# Shaping an antibody against a Streptomyces helix-turn-helix protein

The starting design is an antibody Fv whose loops sit against a largely helical patch of a Streptomyces helix-turn-helix domain-containing protein. All structures and outcomes here are computed, not measured.

Target sequence: MSGWIRQLRLERAREQLADPARSDVPVHLVAVRAGFEHHPVFTRAFRSAYGMSARDYRRRALLQETGTDRQTTVDSASTRRRPLPGG

Starting design: VH: QVQLQQSGPELVRPGASVKISCKASGYDITKAETNWVKQRPGQGLEWIGWILLRLNEIKYNEKFKGKATLTVDKSSSTAFMQLSSLTSEDSAVYFCATLTKRDGFYWGQGTTVTVSS VL: DIVMTQAAFSNPVTLGTSASISCRSSKSVVFFNGINLLYWYLQRPGQSPQLLIYRASNRASGVPDRFSGSGSGTDFALRISRVEAEDVGVYYCGQDLESPHTFGTGTKLELK

In silico complex, binder last:
């Protein structure tokens, strides 16, 4: 199994979990959409990669709007930027 | 500025229930994590649980499942904690504390509950 | 659950000198982005806890610059320079990485 493919799927899930527009999507559906067939596999992989559960990550990220913050540095009409981590 | 105003002290009999309120101002209560913490006299801080409407989730410390019930009334910007089947072990000061995009807990003033026969 | 460990008492200090309070977590409290989700609170007698330091090293609004936080991962310290009488109370560290949120048992600052 390719480690970089697994990491890409985990990053996709992490970004979806931090997205305020998707806060109503259950964690298990986010995992499925990111390519994980089994929730326990996703749960262990996420915790191993990020040091916390997907549920706690979402809770914290949405509170600070990290990872999916759609702010720009200047104007909402400008080029979109990646969300900044942390707060 | 973030402010939390809790309801006043409660003196109750064993077996009764009590409902403590925590009125929030200075932030959007629906986007904040409202926490409840118990402190018995001379003791430390014991987390009870949190409620977060943005995720439609409530999380309880296992010790308080069945004892505490957390709700939020969005229209009044007020969080509530009901404690049921009170015993002397429930005599304590109870704090609400909010976690907003302002980092760290911002605390209410505390509500003293005294359970006495 | 993440266990937060503190000593119950600091060494007694003289007004105007410095104090240091330690906190250790049973596992790393580092968030995805490298930020330490470690917080310091002061509870003065008869009062609710007050946030002093967020994310291990940042002073909360209105907190004097004589308070500073340091450390990362599992080992943290709060330093108070030029201790004043109003600094007397119990200092708690807390973590916000995981539910349940957990606190240390508190360290009481004593004056000589």
């Amino acid at each position: 199994m390719s480690g970089w493919i697994r990491q890409l799927r985990l990053e996709r899930a992490r970004e979806q979990l931090a997205d305020p527009a998707r806060s109503d999507v259950p964690v298990h559906l986010v995992a499925v959409r990111a390519g994980f067939e089994h929730h326990p596999v996703f749960t262990r992989a996420f915790r191993s990669a990020y040091g916390m559960s997907a549920r706690d990550y979402r809770r914290r990220a949405l509170l600070q709007e990290t990872g999916t913050d759609r702010q720009t540095t200047v104007d909402s009409a400008s080029t979109r930027r990646r969300p900044l981590p942390g707060g | 500025q973030v402010q939390l105003q809790q309801s006043g002290p409660e003196l109750v009999r064993p077996g009764a229930s009590v409902k403590i309120s925590c009125k929030a101002s200075g932030y959007d209560i629906t986007k904040a994590e409202t926490n409840w913490v118990k402190q018995r006299p001379g003791q430390g801080l014991e987390w009870i649980g949190w409620i977060l409407l943005r995720l439609n989730e409530i999380k309880y410390n296992e010790k308080f499942k069945g004892k505490a019930t957390l709700t939020v009334d969005k229209s009044s910007s007020t969080a509530f904690m009901q404690l049921s089947s009170l015993t002397s072990e429930d005599s304590a000061v109870y704090f609400c504390a909010t976690l907003t995009k302002r980092d760290g807990f911002y605390w209410g003033q505390g509500t003293t509950v005294t359970v006495s026969s | 659950d993440i266990v937060m460990t503190q000593a119950a008492f600091s060494n007694p200090v003289t007004l105007g000198t410095s104090a240091s309070i330690s906190c250790r977590s049973s596992k790393s409290v580092v968030f995805f982005n490298g930020i330490n989700l470690l917080y310091w609170y002061l509870q003065r007698p008869g009062q609710s806890p007050q946030l002093l330091i967020y994310r291990a090293s940042n002073r909360a609004s209105g907190v004097p610059d004589r308070f500073s936080g340091s450390g990362s991962g599992t080992d943290f310290a709060l330093r108070i320079s030029r201790v004043e009488a109003e600094d007397v109370g119990v200092y708690y560290c807390g973590q916000d990485l995981e539910s349940p949120h957990t606190f240390g048992t508190g360290t009481k600052l004593e004056l000589k």

Numbering runs sequentially along each chain. Target Arg59 lies against heavy-chain Trp50 and forms salt bridges with heavy-chain Glu33 and light-chain Asp96, which also pairs with target Arg60. Hydrophobic residues from both chains cover the surrounding surface. Each variant is compared with the parent sequence, meaning the best design so far.

## The light-chain loops

What happens on changing heavy-chain arginine 102 to aspartate, along with light-chain phenylalanine 32 to proline, leucine 37 to valine and proline 100 to threonine? Phe32 touches target Arg14, Tyr50 and Tyr57, Leu37 touches target Arg60, and the others lack lasting contacts.

Result: The variant ranks higher and becomes the parent sequence. In a shifted pose, Pro32 meets target Tyr50, Met52 and Tyr57, while Val37 stays on Arg60. Compact proline may suit that hydrophobic patch, but no single change can be credited.

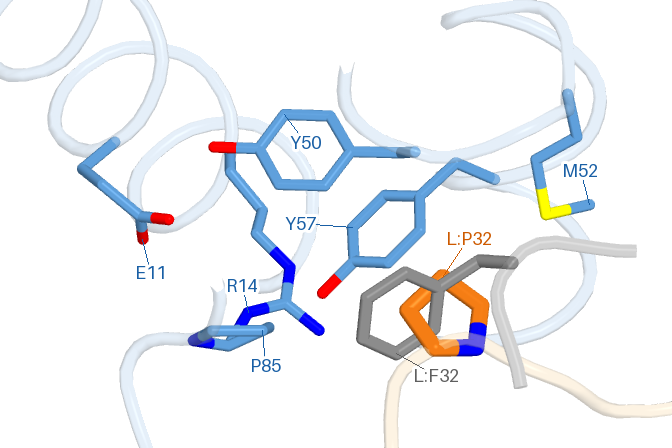
Light-chain phenylalanine 32 (gray) to proline (orange), with target residues including Tyr50, Met52 and Tyr57 in blue. Here and below, any dashes link polar atoms that lie close in one sampled model; the text counts only contacts that most of the models share.

Light-chain Lys27 sits near the similarly charged target Arg47. What does changing lysine 27 to arginine do?

Result: The ranking holds about level, and the parent sequence stays. Arg27 keeps the positive charge and finds no steady partner.

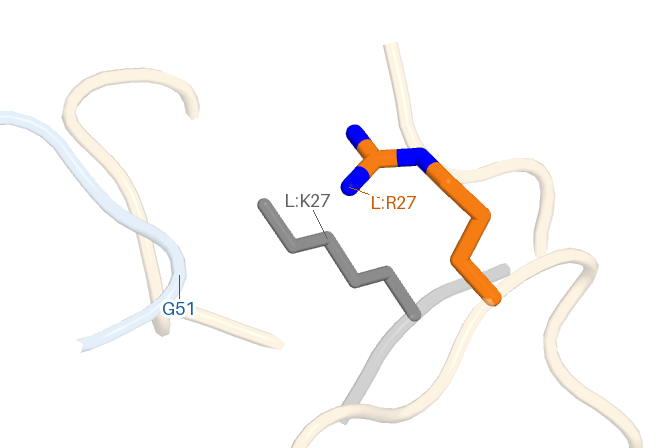
Light-chain lysine 27 to arginine, beside target Gly51.

How about light-chain serine 99 to aspartate, where the serine hydrogen-bonds to target Asp56?

Result: A weaker binder is expected. Asp99 touches Asp56 without those hydrogen bonds, and the two acids probably repel.

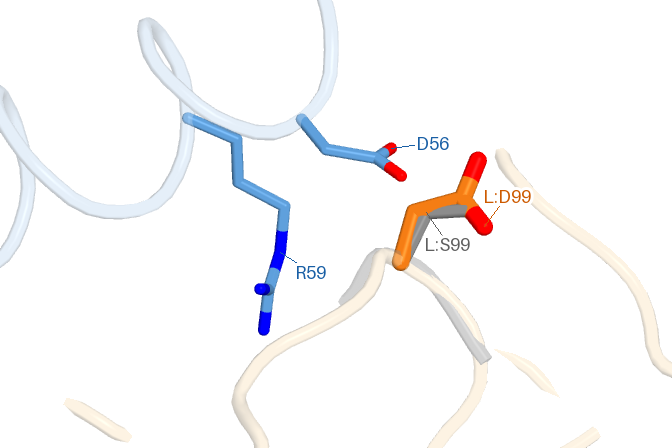
Light-chain serine 99 to aspartate, with target Asp56 and Arg59.

## Around the target's central arginines

What follows from heavy-chain leucine 52 to isoleucine and leucine 55 to glycine, plus light-chain asparagine 58 to histidine and aspartate 96 to glycine? Leu52 touches target Leu63, and Leu55 nestles among target Ser23, Arg58, Arg59 and Leu62. Asn58 grazes target Asp75, while Asp96 pairs with target Arg59 and Arg60.

Result: This combination ranks lower. Ile52 now touches Arg59, Gly55 loses contact, and Gly96 keeps only a backbone hydrogen bond to Arg59. Lost packing and lost salt bridges could both contribute.

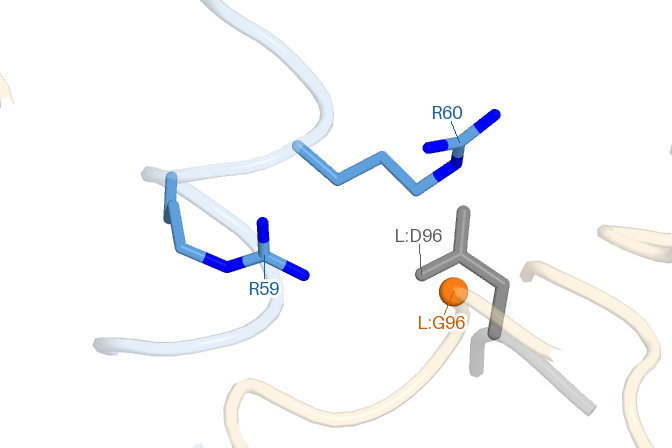
Light-chain aspartate 96 to glycine, with target Arg59 and Arg60.

What about heavy-chain aspartate 102 to asparagine, with light-chain phenylalanine 31 to arginine, tyrosine 39 to arginine and histidine 101 to aspartate? Asp102 has no steady partner, and Phe31 covers target Met52, Tyr57, Arg60 and Ala61. Tyr39 brushes target Arg60, and His101 hydrogen-bonds to target Arg59.

Result: The variant ranks far lower. Asn102 gains hydrogen bonds to target Asp69 and Thr72, but Asp101 loses contact and both new arginines lie near Arg60. Repulsion and reduced aromatic packing plausibly outweigh the gains.

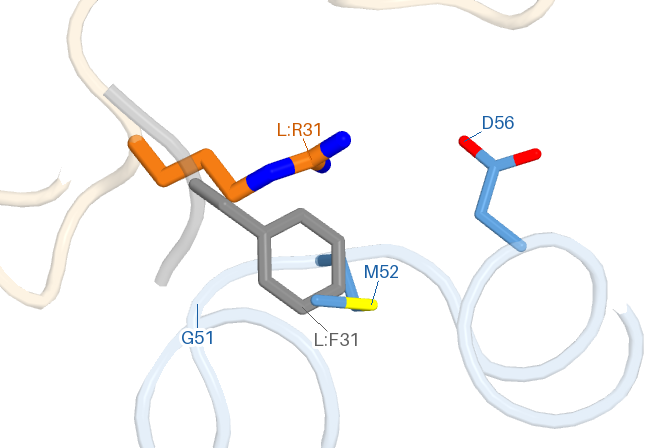
Light-chain phenylalanine 31 to arginine near target Gly51, Met52 and Asp56, with the old binder overlaid on the new pose.

Heavy-chain Trp50 rests on target Arg59, and light-chain Asp96 bridges that arginine and its neighbor Arg60. How do tryptophan 50 to aspartate and aspartate 96 to tyrosine fare together?

Result: The pair is expected to give a much weaker binder. Asp50 forms a salt bridge with Arg59, while Tyr96 retains just a backbone hydrogen bond to Arg60. The relocated acid apparently cannot replace the original arrangement of ring and charge.

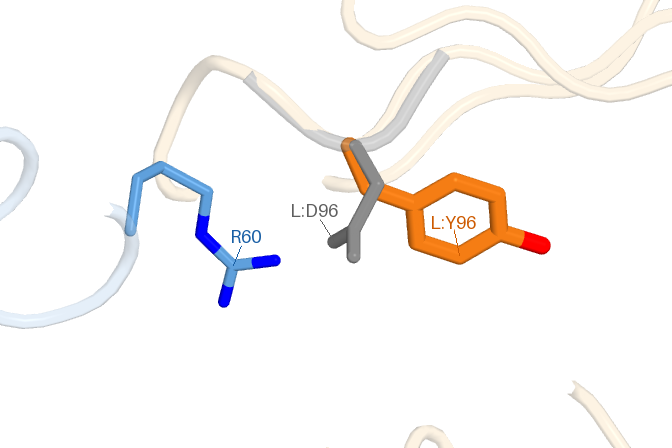
Light-chain aspartate 96 to tyrosine beside target Arg60, with the old binder overlaid on the new pose.

## The flanks of the interface

Light-chain Ile35 only grazes target Gln64 and Arg80. What comes of isoleucine 35 to glutamine?

Result: It ranks about the same and is not kept. Gln35 is similarly peripheral, brushing target Gln64 and Asp69.

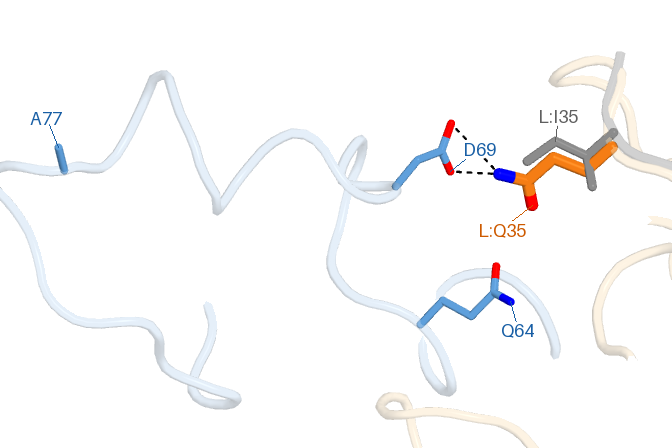
Light-chain isoleucine 35 to glutamine, with target Gln64, Asp69 and Ala77.

Heavy-chain Leu55 lies against target Ser23, Arg58, Arg59 and Leu62. What does leucine 55 to aspartate do?

Result: The change ranks lower. Asp55 makes no lasting contact despite the nearby arginines, and heavy-chain Arg54 loses its hydrogen bond to the Leu62 backbone. As with glycine, nonpolar bulk seems to be missed.

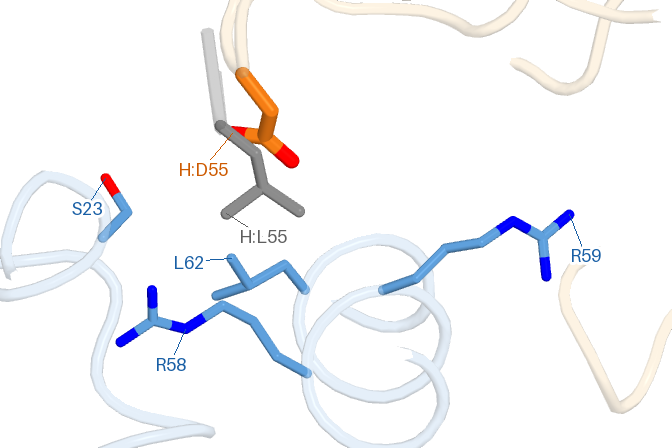
Heavy-chain leucine 55 to aspartate, with target Ser23, Arg58, Arg59 and Leu62.

Back at the glancing contact with target Gln64 and Arg80, how does light-chain isoleucine 35 to aspartate fare?

Result: Expected to be a stronger binder, this variant becomes the parent sequence. The pose shifts, but Asp35 has no steady partner, so contacts do not explain the gain. General attraction to an arginine-rich target is one possibility.

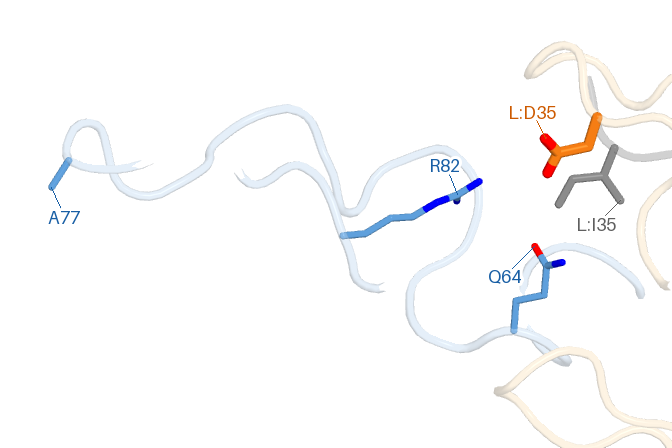
Light-chain isoleucine 35 to aspartate, with target Gln64, Ala77 and Arg82.

## The central site and nearby framework

What if light-chain tyrosine 39 to glutamate, leucine 97 to serine, glutamate 98 to arginine and histidine 101 to tyrosine come together? Tyr39 and His101 hydrogen-bond to target Arg60 and Arg59 respectively, Leu97 touches target Met52, and Glu98 lies near target Asp56.

Result: The variant ranks far lower. It cannot be placed reliably on the target, so contacts offer no explanation.

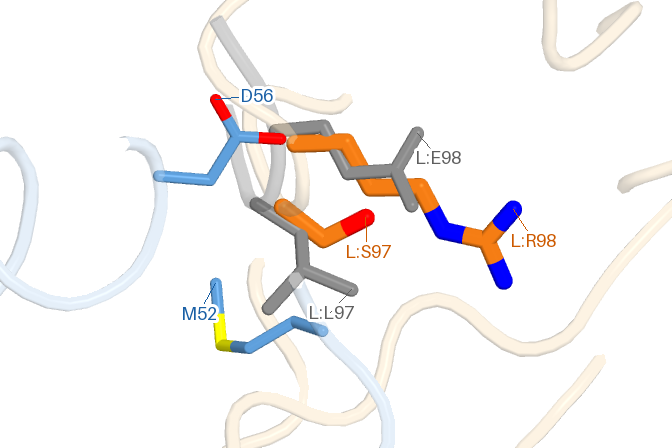
Light-chain glutamate 98 to arginine and leucine 97 to serine, overlaid on the earlier pose near target Met52 and Asp56.

Light-chain Tyr54, in the framework, has no consistent target contact. What does tyrosine 54 to phenylalanine do?

Result: The rank is essentially unchanged, and the parent sequence stays. Although the pose shifts, Phe54 also lacks a partner, suggesting that the hydroxyl matters little.

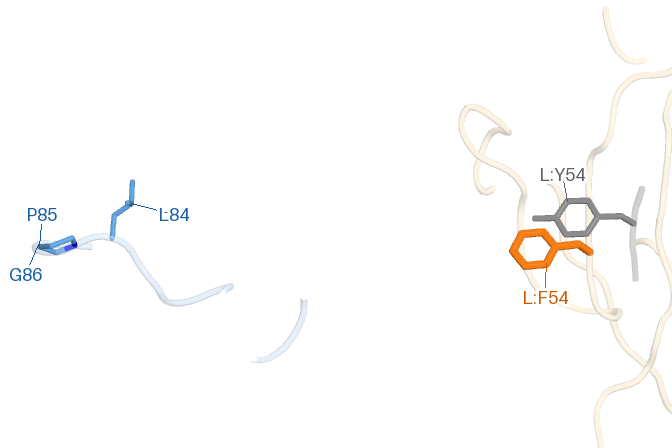
Light-chain tyrosine 54 to phenylalanine, with target Leu84, Pro85 and Gly86.

How about heavy-chain tryptophan 50 to glutamate, with light-chain tyrosine 54 to lysine, arginine 59 to proline and histidine 101 to tyrosine? Only Trp50 and His101 steadily touch the target, both at its Arg59.

Result: This set ranks lower. Tyr101 preserves the hydrogen bond, Lys54 and Pro59 remain unengaged, and Glu50 pairs with target Arg55. Removing the ring from target Arg59 is a plausible cost, though not isolated here.

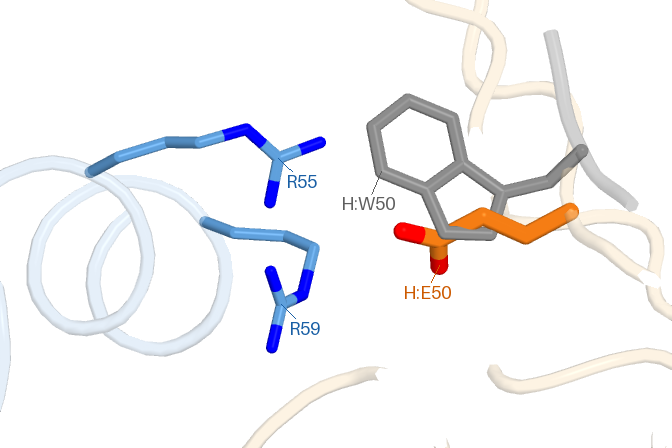
Heavy-chain tryptophan 50 to glutamate, with target Arg55 and Arg59.

What follows from heavy-chain lysine 31 to tyrosine and glutamate 33 to tyrosine, plus light-chain aspartate 96 to glutamate and leucine 97 to tyrosine? Lys31 grazes target Leu63, which Glu33 touches while pairing with target Arg59. Asp96 bridges target Arg59 and Arg60, and Leu97 meets target Met52.

Result: A much weaker binder is expected, and its placement is too uncertain to read contacts. The larger side chains might crowd the site, but that is conjecture.

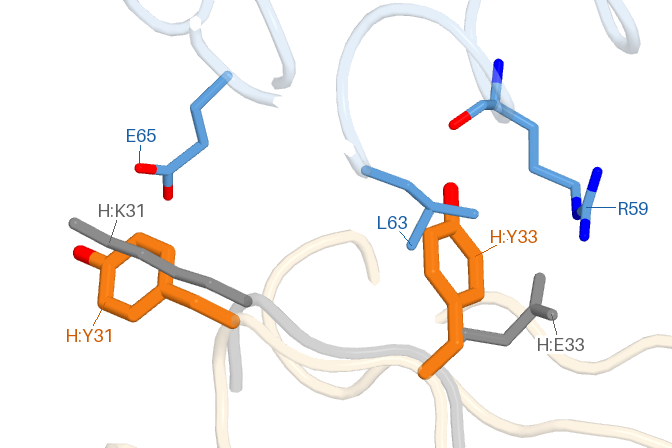
Heavy-chain glutamate 33 to tyrosine and lysine 31 to tyrosine, overlaid on the earlier pose near target Arg59, Leu63 and Glu65.

## The third heavy-chain loop

Heavy-chain Thr100 brushes target Leu63, while heavy-chain Phe105 has no steady target contact. What comes of threonine 100 to valine with phenylalanine 105 to methionine?

Result: The pair ranks higher and joins the parent sequence. Neither residue gains contacts, but the pose shifts. Heavy-chain Asp102 now engages target Arg60 and Gln64, while heavy-chain Asp103 loses its salt bridge to Arg60. The benefit may be indirect, through repositioning of the loop.

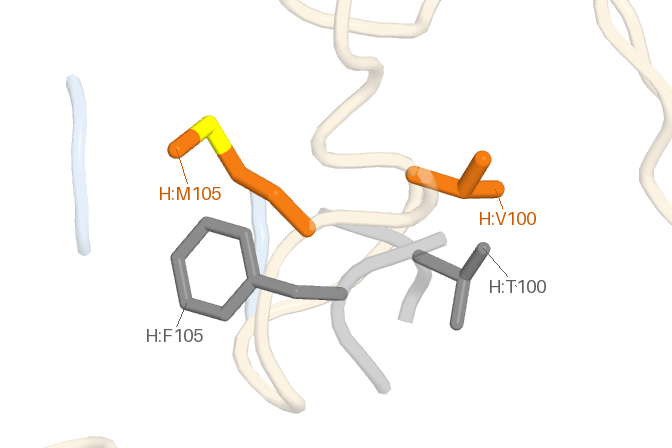
Heavy-chain threonine 100 to valine and phenylalanine 105 to methionine, with no target residue close enough to draw.

Heavy-chain Asp102 now makes backbone hydrogen bonds with target Arg60 and Leu63, touches target Gln64, and forms a salt bridge with target Arg70. How does aspartate 102 to methionine fare?

Result: It ranks lower. Met102 lies against Arg60, Leu63 and Gln64, but this packing apparently cannot repay the lost salt bridge and hydrogen bonds.

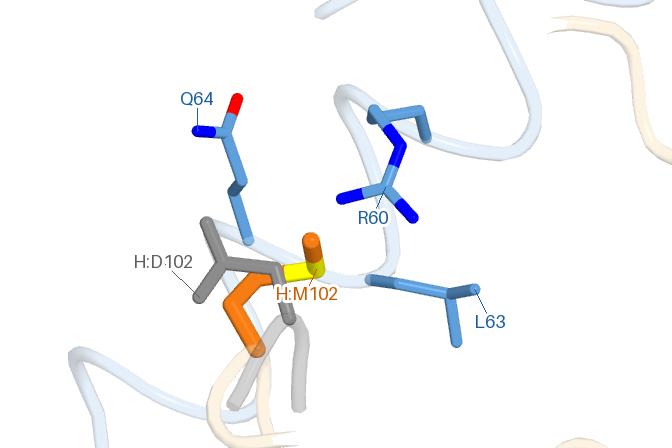
Heavy-chain aspartate 102 to methionine near target Arg60, Leu63 and Gln64, with the old binder overlaid on the new pose.

What about heavy-chain leucine 99 to arginine with light-chain proline 32 to phenylalanine? Leu99 touches target Leu63, and Pro32 meets target Tyr50, Met52 and Tyr57.

Result: The variant ranks far lower. Phe32 recovers its starting contacts, while Arg99 leaves Leu63 and sits near target Arg59 and Arg60. Repulsion there seems likely, though the phenylalanine may also contribute.

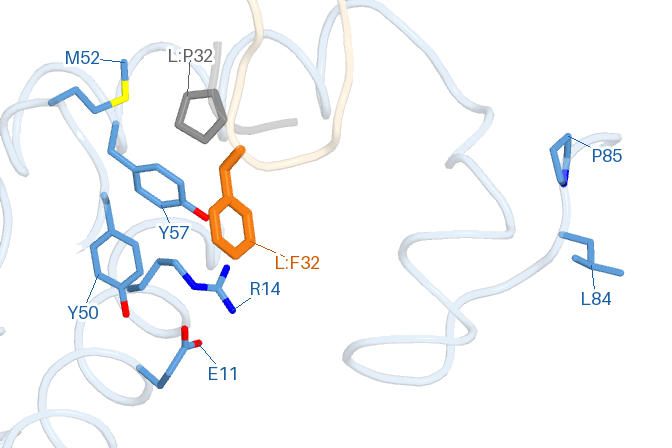
Light-chain proline 32 to phenylalanine, with target residues including Arg14, Tyr50, Met52 and Tyr57.

## The whole interface

The best design ranks far higher than the start. It carries heavy-chain Val100, Asp102 and Met105, and light-chain Pro32, Asp35, Val37 and Thr100.

Final design: VH: QVQLQQSGPELVRPGASVKISCKASGYDITKAETNWVKQRPGQGLEWIGWILLRLNEIKYNEKFKGKATLTVDKSSSTAFMQLSSLTSEDSAVYFCATLVKDDGMYWGQGTTVTVSS VL: DIVMTQAAFSNPVTLGTSASISCRSSKSVVFPNGDNVLYWYLQRPGQSPQLLIYRASNRASGVPDRFSGSGSGTDFALRISRVEAEDVGVYYCGQDLESTHTFGTGTKLELK

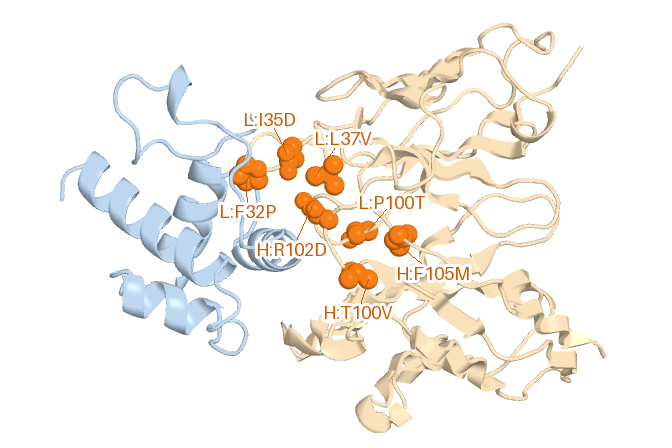
The final complex, with the target pale blue, the binder pale orange and side chains that differ from the start as orange spheres.

The predictions favor acidic and aromatic partners for target Arg59 and Arg60. Light-chain Asp96 pairs with both, heavy-chain Glu33 and Trp50 hold Arg59, and light-chain Tyr39 and His101 add hydrogen bonds. These positions change only in combinations, so their individual worth remains uncertain.

Around that center, the models favor nonpolar side chains: heavy-chain Leu55 and Leu99 against target Leu62 and Leu63, and light-chain Phe31, Pro32 and Leu97 around target Met52. They also favor aspartates at heavy-chain 102 and light-chain 35, both paired with target Arg70 in the final complex, and neutral light-chain Ser99 beside target Asp56.

They disfavor an acid facing target Asp56 or replacing heavy-chain Leu55. Less directly, they argue against removing the central aromatic rings or placing new positive charges beside target Arg59 and Arg60.